The starting design was an antibody Fv with no well-defined modelled position on its target, a cytoplasmic protein from Gammaproteobacteria (or possibly one domain of it). All structures and changes in binding described here were computed, and none was measured.

Target sequence: MNQQELLEAINQTMPFGKYKGRKLLDLPEPYLVWFHRQGFPDSKLGRQLALMYEVKLNGLEGMLRQGLKD

Starting design: VH: EVQLVESGGGLVQPGGSLRLSCAASGFLSDDQQISWVRQAPGKGLEWVASIIQKWKVIDYADSVKGRFTISADTSKNTAYLQMNSLRAEDTAVYYCARTDPELDAADLWGQGTLVTVSS VL: DIQMTQSPSSLSASVGDRVTITCRASQDIDDDLAWYQQKPGKAPKLLIYSADNLLSGVPSRFSGSGSGTDFTLTISSLQPEDFATYYCQQTIYITTTFGQGTKVEIK

Folding the sequences together gives this model.
């Protein structure tokens, strides 16, 4: 995973569900845990969600917030 | 206006297979959520499976995981439910439904197709 | 999984009565709740989305309220055509759940 792909992931918005329109980095951890238990979608979005799960698991979200765009 | 029409139901023996179709009479976008919901005779509604084709979002009720497969072909405005290893408890009317993304609720339902699993 | 529990399972009422049906979620679902009406032999019909938003074309005697875990569907003046079974549905995740239903019968 390169830095460009990571920046793209944190600036992606959730396209469906309860948190539609929210940046993936801002998804609540329990919601990402739910995806982890069910399996992340087999798509680019799914890989981005899995990345956000790992970011939160490893405590990296604060470091990455500097890359968020409005 | 869009209508959903289910087909493919019928009588099948336990262990058998059926493929249900949900044909839309109008445009079916790949970012729309399509669901299968079933209702056993005299019972309530039970969600079975959902798909959003654009993002490969697919999920199943625990009762059907590994036996049922949902898919969609948006070029044909049709969704499918492949049902394998059928059991008596799968006997139900199967509805397809579309979730409106602004409502986050199923505003469009088909009239259902009956699946009977019996010896 | 989020369990949805409706009360009562059935009720009998007269035309003109105020009818209240409740739905309780096993965890906080914010306002991600829909109400459906189903008449015998027919597909369900959406009445209310996001807990309290009435779908266009649904009579104004229907209303919804609640957030979090406790939700209510109210029919302010029951009409003969409201004889049906009503379902709530949580819509917070792709893995959605329906309540067991409430059958409304006319005395």
């Amino acid at each position: 995973m390169n830095q460009q792909e990571l920046l793209e992931a944190i600036n992606q918005t959730m396209p469906f569900g309860k948190y539609k329109g929210r940046k993936l980095l801002d998804l609540p951890e329990p919601y990402l845990v739910w995806f982890h238990r069910q399996g992340f979608p087999d798509s680019k979005l799914g890989r981005q969600l899995a990345l956000m799960y790992e970011v939160k698991l490893n405590g990296l979200e604060g470091m990455l917030r500097q890359g968020l765009k409005d | 206006e869009v209508q959903l029409v289910e087909s493919g139901g019928g009588l099948v023996q336990p262990g058998g297979s059926l493929r249900l179709s949900c044909a839309a009479s109008g445009f079916l976008s790949d970012d729309q959520q399509i669901s299968w919901v079933r209702q056993a005779p005299g019972k309530g509604l039970e969600w079975v499976a959902s798909i959003i084709q654009k993002w490969k979002v697919i999920d199943y009720a625990d009762s059907v995981k590994g036996r049922f497969t949902i898919s969609a072909d948006t070029s044909k405005n049709t969704a499918y439910l492949q049902m394998n290893s059928l059991r008596a408890e799968d006997t139900a009317v199967y509805y397809c439904a579309r979730t409106d993304p602004e409502l986050d609720a199923a505003d469009l339902w088909g009239q259902g197709t009956l699946v009977t699993v019996s010896s | 999984d989020i369990q949805m529990t409706q009360s009562p399972s059935s009720l009998s009422a007269s035309v003109g009565d105020r009818v209240t049906i409740t739905c309780r979620a096993s965890q906080d679902i914010d306002d991600d709740l829909a109400w459906y009406q189903q008449k015998p032999g027919k597909a369900p019909k959406l009445l209310i989305y996001s807990a309290d938003n009435l779908l266009s074309g649904v009579p104004s005697r229907f209303s919804g309220s609640g957030s979090g875990t406790d939700f209510t569907l109210t029919i302010s003046s029951l009409q003969p055509e409201d004889f049906a079974t009503y379902y709530c549905q949580q819509t917070i995740y792709i893995t959605t759940t329906f309540g067991q239903g409430t059958k409304v019968e006319i005395k």

Numbering runs sequentially along each chain. Antibody residues are marked VH or VL, and each mutant was compared with the incumbent, the best design up to that point.

## VL Y93->L

The first swap replaced an aromatic side chain in CDR-L3 with a smaller aliphatic one. With the complex unsettled, VL Y93 had no assignable partner. The mutant underperformed the starting design in silico and was dropped. Its placement was just as uncertain, leaving no contacts to explain the loss.

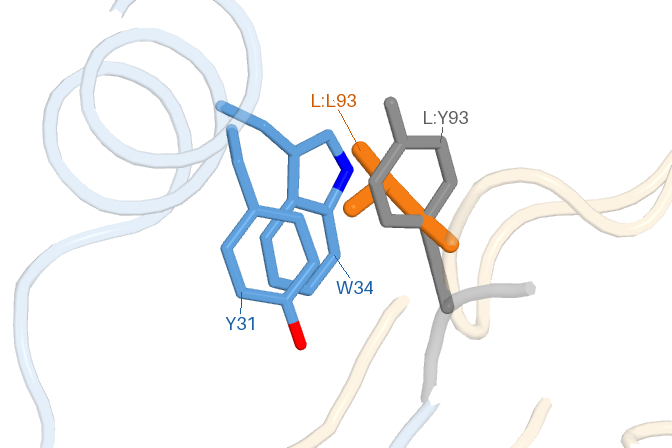
VL Y93->L near target Y31 and W34, with the old side chain gray, the new one orange and target residues blue. Throughout, dashed lines are the polar contacts of just the one model drawn; the text follows the consensus of the predictions, so the two can differ.

## VL I92->Q

Next door, VL I92, also without a known partner, became a polar glutamine. The swap was predicted to be neutral. The antibody still found no reliable seat, and the starting design remained the incumbent.

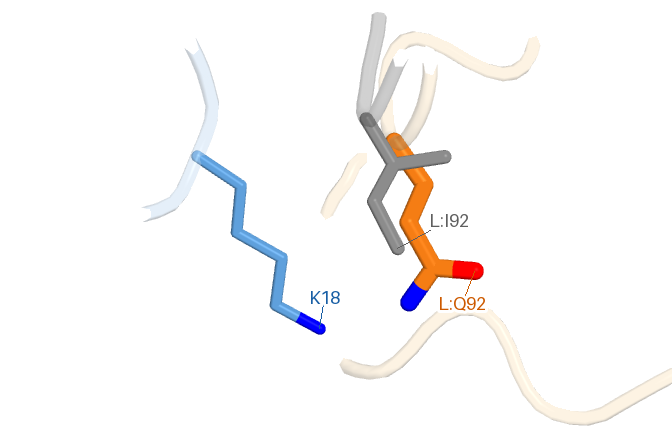
VL I92->Q near target K18.

## VH W55->Y and VH E102->D

This mutant combined a smaller aromatic ring in CDR-H2 with a shorter acid in CDR-H3. Neither original residue had dependable contacts. The pair was predicted to be highly advantageous, and both swaps were carried forward.

A defined interface now appeared. VH Y55 lay against target P15, F16 and L45, with a backbone hydrogen bond to S43, while VH D102 formed a salt bridge with target K20. A ring on a hydrophobic patch and an acid beside a lysine were both plausible anchors, but the credit could not be divided between them.

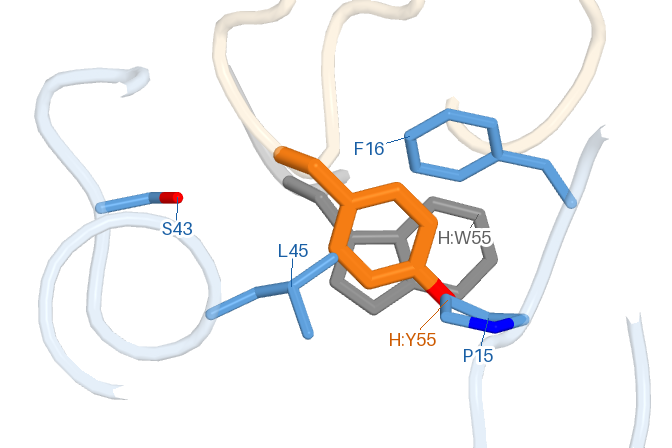
VH W55->Y with target P15, F16, S43 and L45.

## VH Y55->V

Valine replaced the tyrosine that covered target P15, F16 and L45 and made the backbone bond to S43. The mutant underperformed by a wide margin in silico, so tyrosine stayed. The complex lost its defined arrangement, probably because a short, branched side chain could not span the patch as the ring had.

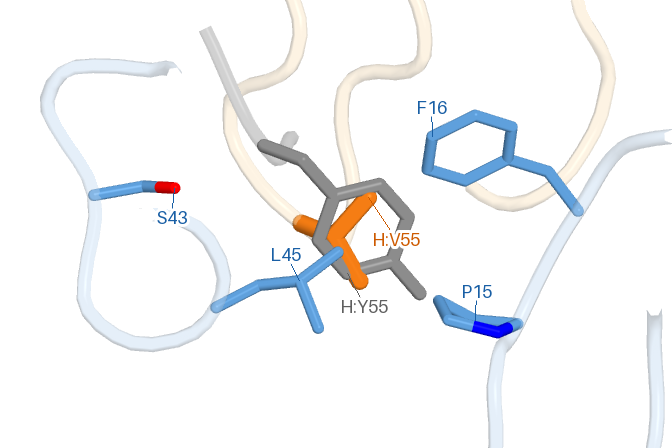
VH Y55->V with target P15, F16, S43 and L45.

## VH I52->L

VH I52 rested on target F16 from CDR-H2. Exchanging it for its isomer was predicted to be deleterious, and the swap was discarded. Leucine still reached F16, but VH P101 lost contact with target K20. Moving the branch point may have shifted how the neighbouring loops sat.

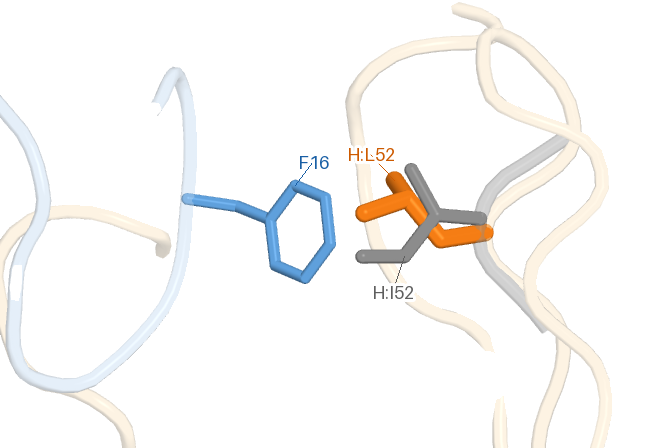
VH I52->L with target F16.

## VH V57->I and VH D102->G

One swap enlarged VH V57, which touched target F16 and P41; the other removed the acid paired with target K20. Together they were predicted to be severely damaging, and neither was kept. The antibody no longer held a clear position. Loss of the salt bridge, a more flexible CDR-H3 or crowding in CDR-H2 could each have contributed.

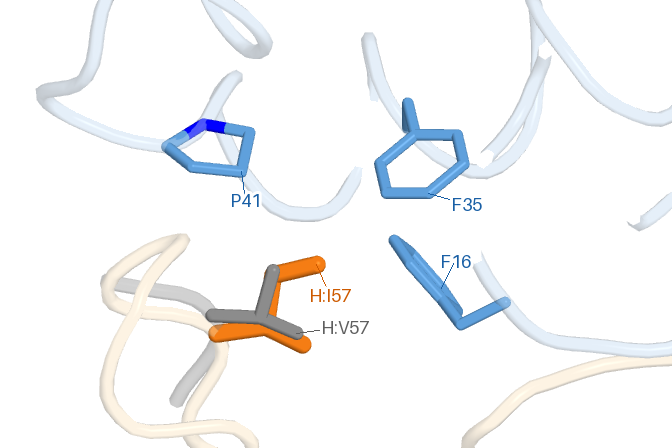
VH V57->I with target F16, F35 and P41.

## VH D104->N

In CDR-H3, VH D104 lay against target G17. Its amide counterpart outperformed it in silico, and this mutant became the incumbent. VH N104 touched the same glycine, so the contacts did not explain the gain. Possibly a neutral group was easier to bury against a residue that offered no compensating charge.

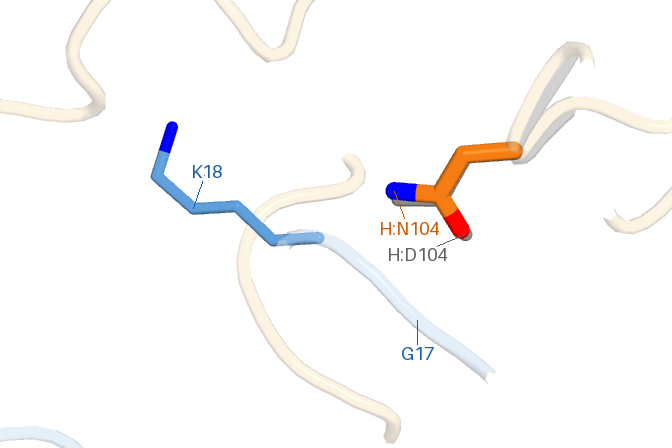
VH D104->N with target G17 and K18.

## VH P101->S

The ring of VH P101 leaned on target K20. Serine was predicted to be tolerated, with no clear advantage, and proline was retained. The new residue kept the contact and added a hydrogen bond to K20, but VL D31 lost its salt bridge with target K18. The two changes may have cancelled.

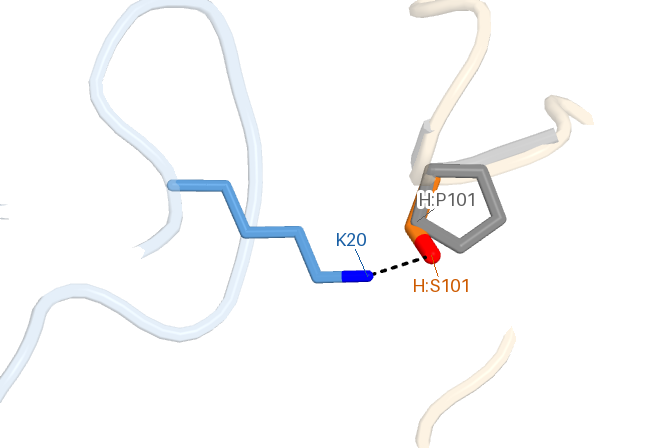
VH P101->S with target K20.

## VH L103->T

VH L103, in CDR-H3, had no consistent contact with the target. A smaller, more polar threonine proved neutral in the prediction and was not adopted. It also stayed clear of the target, which probably explained the indifference, although VL I92 lost its contact with target K18.

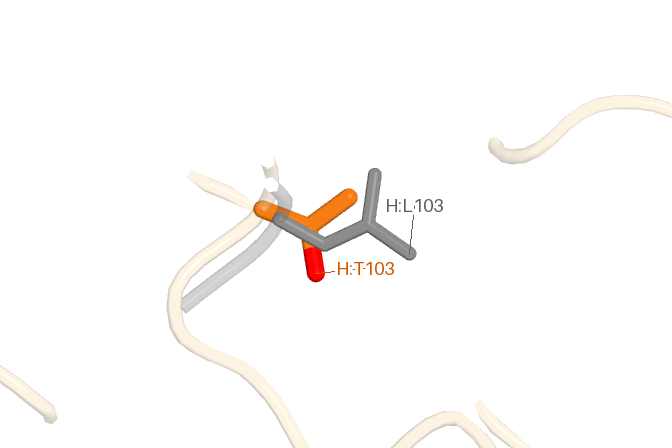
VH L103->T, with no target residue close enough to be drawn.

## VH D59->Y

VH D59 in CDR-H2 only grazed target W34 and Q38. With tyrosine in its place, the mutant far outperformed the incumbent in silico and succeeded it.

VH Y59 settled against W34, F35 and Q38 on a target helix and hydrogen-bonded to the backbone of G39. VL T95 also gained packing and a hydrogen bond with W34. Tyrosine likely suited this site because its ring could cover an aromatic surface that a short acid could not, while its hydroxyl could engage the adjoining backbone.

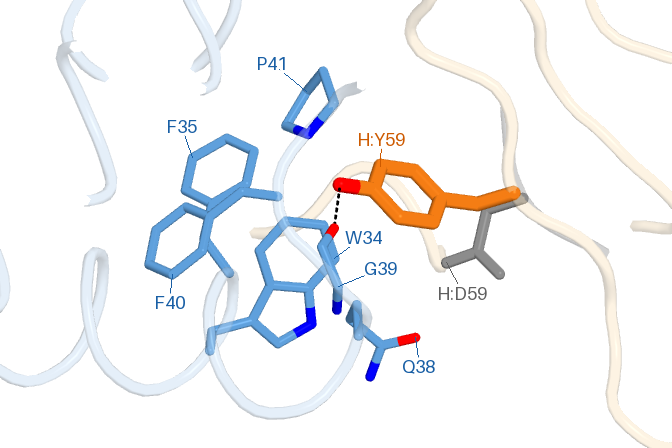
VH D59->Y with target W34, F35, Q38, G39, F40 and P41.

## VH K56->I

The lysine at VH 56 rested against target D42. Isoleucine was predicted to be tolerated but no better, so the incumbent stood. VH I56 touched both D42 and S43. The lysine had shown no salt bridge despite its acidic neighbour, suggesting that its charge contributed little.

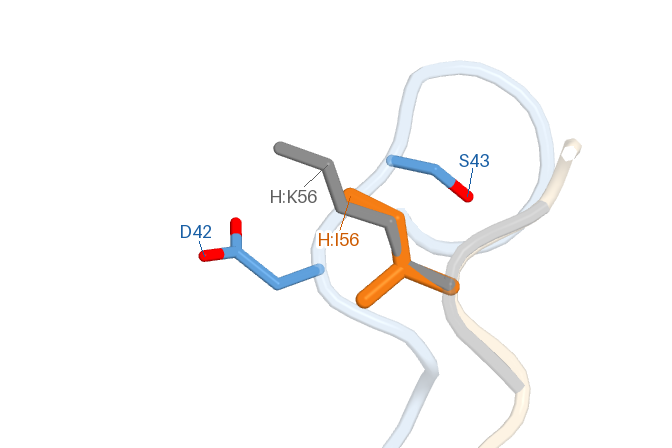
VH K56->I with target D42 and S43.

## VL D32->K

This swap reversed the charge of a CDR-L1 residue that lay along target K18 and formed a salt bridge with it. The prediction was strongly deleterious, and aspartate was kept. VL K32 still touched K18, but the bridge was gone, as was the packing of VL D30 on that lysine. Attraction had presumably given way to repulsion.

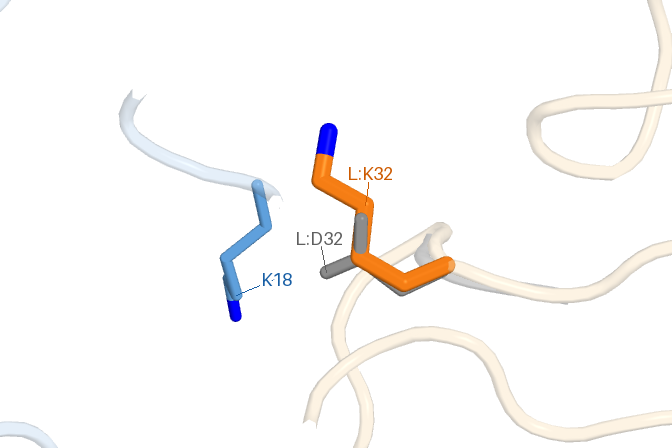
VL D32->K with target K18.

## VH P101->Q

The proline beside target K20 was next replaced with a longer, polar side chain. Predicted binding was essentially unchanged, and the swap was not carried forward. VH Q101 reached target F16 as well as K20. Taken with the serine mutant, this suggested a permissive position where extra contact earned little.

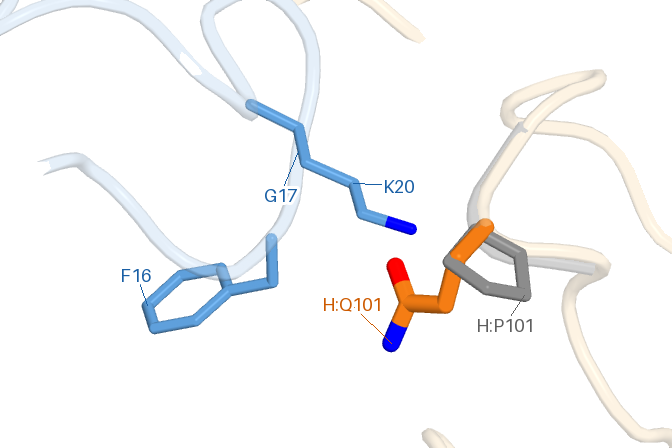
VH P101->Q with target F16, G17 and K20.

## VH V57->P

Proline replaced the valine that sat against target F16 and P41. The mutant underperformed in silico and was set aside. Its partners were unchanged, so the contacts offered no explanation; proline may have fitted the space less well or constrained the CDR-H2 backbone.

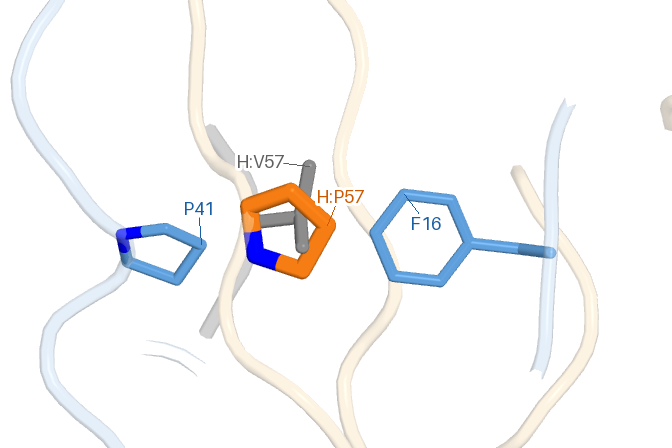
VH V57->P with target F16 and P41.

## VH V57->I

The same valine, between target F16 and P41, was now lengthened by one carbon with no accompanying swap. This was predicted to be damaging, and valine stayed. Isoleucine kept both contacts, so the site probably preferred valine's particular size and shape. The milder loss here hinted that VH D102->G had contributed to the earlier double mutant's collapse, although the incumbent had since changed.

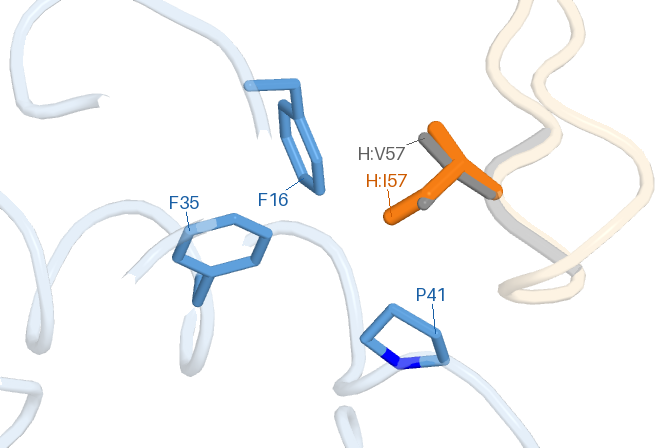
VH V57->I with target F16, F35 and P41.

## VH Y55->I

Isoleucine replaced the tyrosine that spanned target P15, F16 and L45 and bonded to S43. The swap was predicted to be deleterious and was rejected. VH I55 retained F16, L45 and the backbone hydrogen bond, but missed P15. Elsewhere, VH Y59 lost target W34 and VL I94 lost target F16. As with valine, a branched aliphatic residue seemed unable to stand in for the ring, which may also have helped to position the rest of the interface.

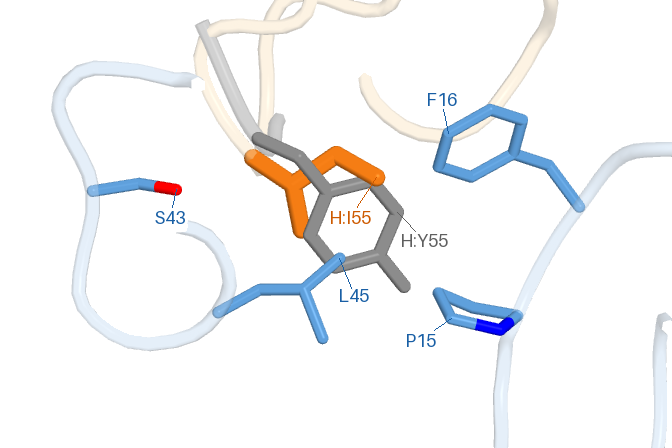
VH Y55->I with target P15, F16, S43 and L45.

## The final design and the target's preferences

The best design overall carried VH W55->Y, D59->Y, E102->D and D104->N, with VL unchanged. It far outperformed the starting design in silico and had a confidently modelled interface.

Final design: VH: EVQLVESGGGLVQPGGSLRLSCAASGFLSDDQQISWVRQAPGKGLEWVASIIQKYKVIYYADSVKGRFTISADTSKNTAYLQMNSLRAEDTAVYYCARTDPDLNAADLWGQGTLVTVSS VL: DIQMTQSPSSLSASVGDRVTITCRASQDIDDDLAWYQQKPGKAPKLLIYSADNLLSGVPSRFSGSGSGTDFTLTISSLQPEDFATYYCQQTIYITTTFGQGTKVEIK

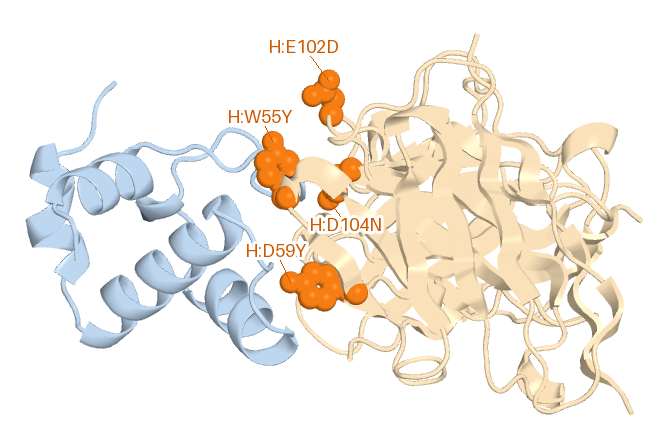
The whole final complex, with the target pale blue, the antibody pale orange and the side chains that differ from the start as orange spheres.

The predictions favored close coverage of the target's hydrophobic surface. Tyrosine at VH 55 served P15, F16 and L45, and tyrosine at VH 59 served W34, F35 and Q38 while bonding to G39. Around target F16, they preferred isoleucine at VH 52 and valine at VH 57. CDR-L3 completed this surface, with VL Y93 on Y31 and W34, VL I94 on F16 and W34, and VL T95 on W34.

At the target's lysines, the predictions favored acids. VL D30, D31 and D32 paired with K18, and VH D102 with K20, although only VL D32 was tested alone. Beside target G17, neutral asparagine was preferred to aspartate at VH 104. VH 56, 101 and 103 accepted the alternatives tried without predicted benefit.

The changes to avoid, by these predictions, were a positive charge facing K18, a branched aliphatic residue at VH 55, and even modest reshaping at VH 52 or 57.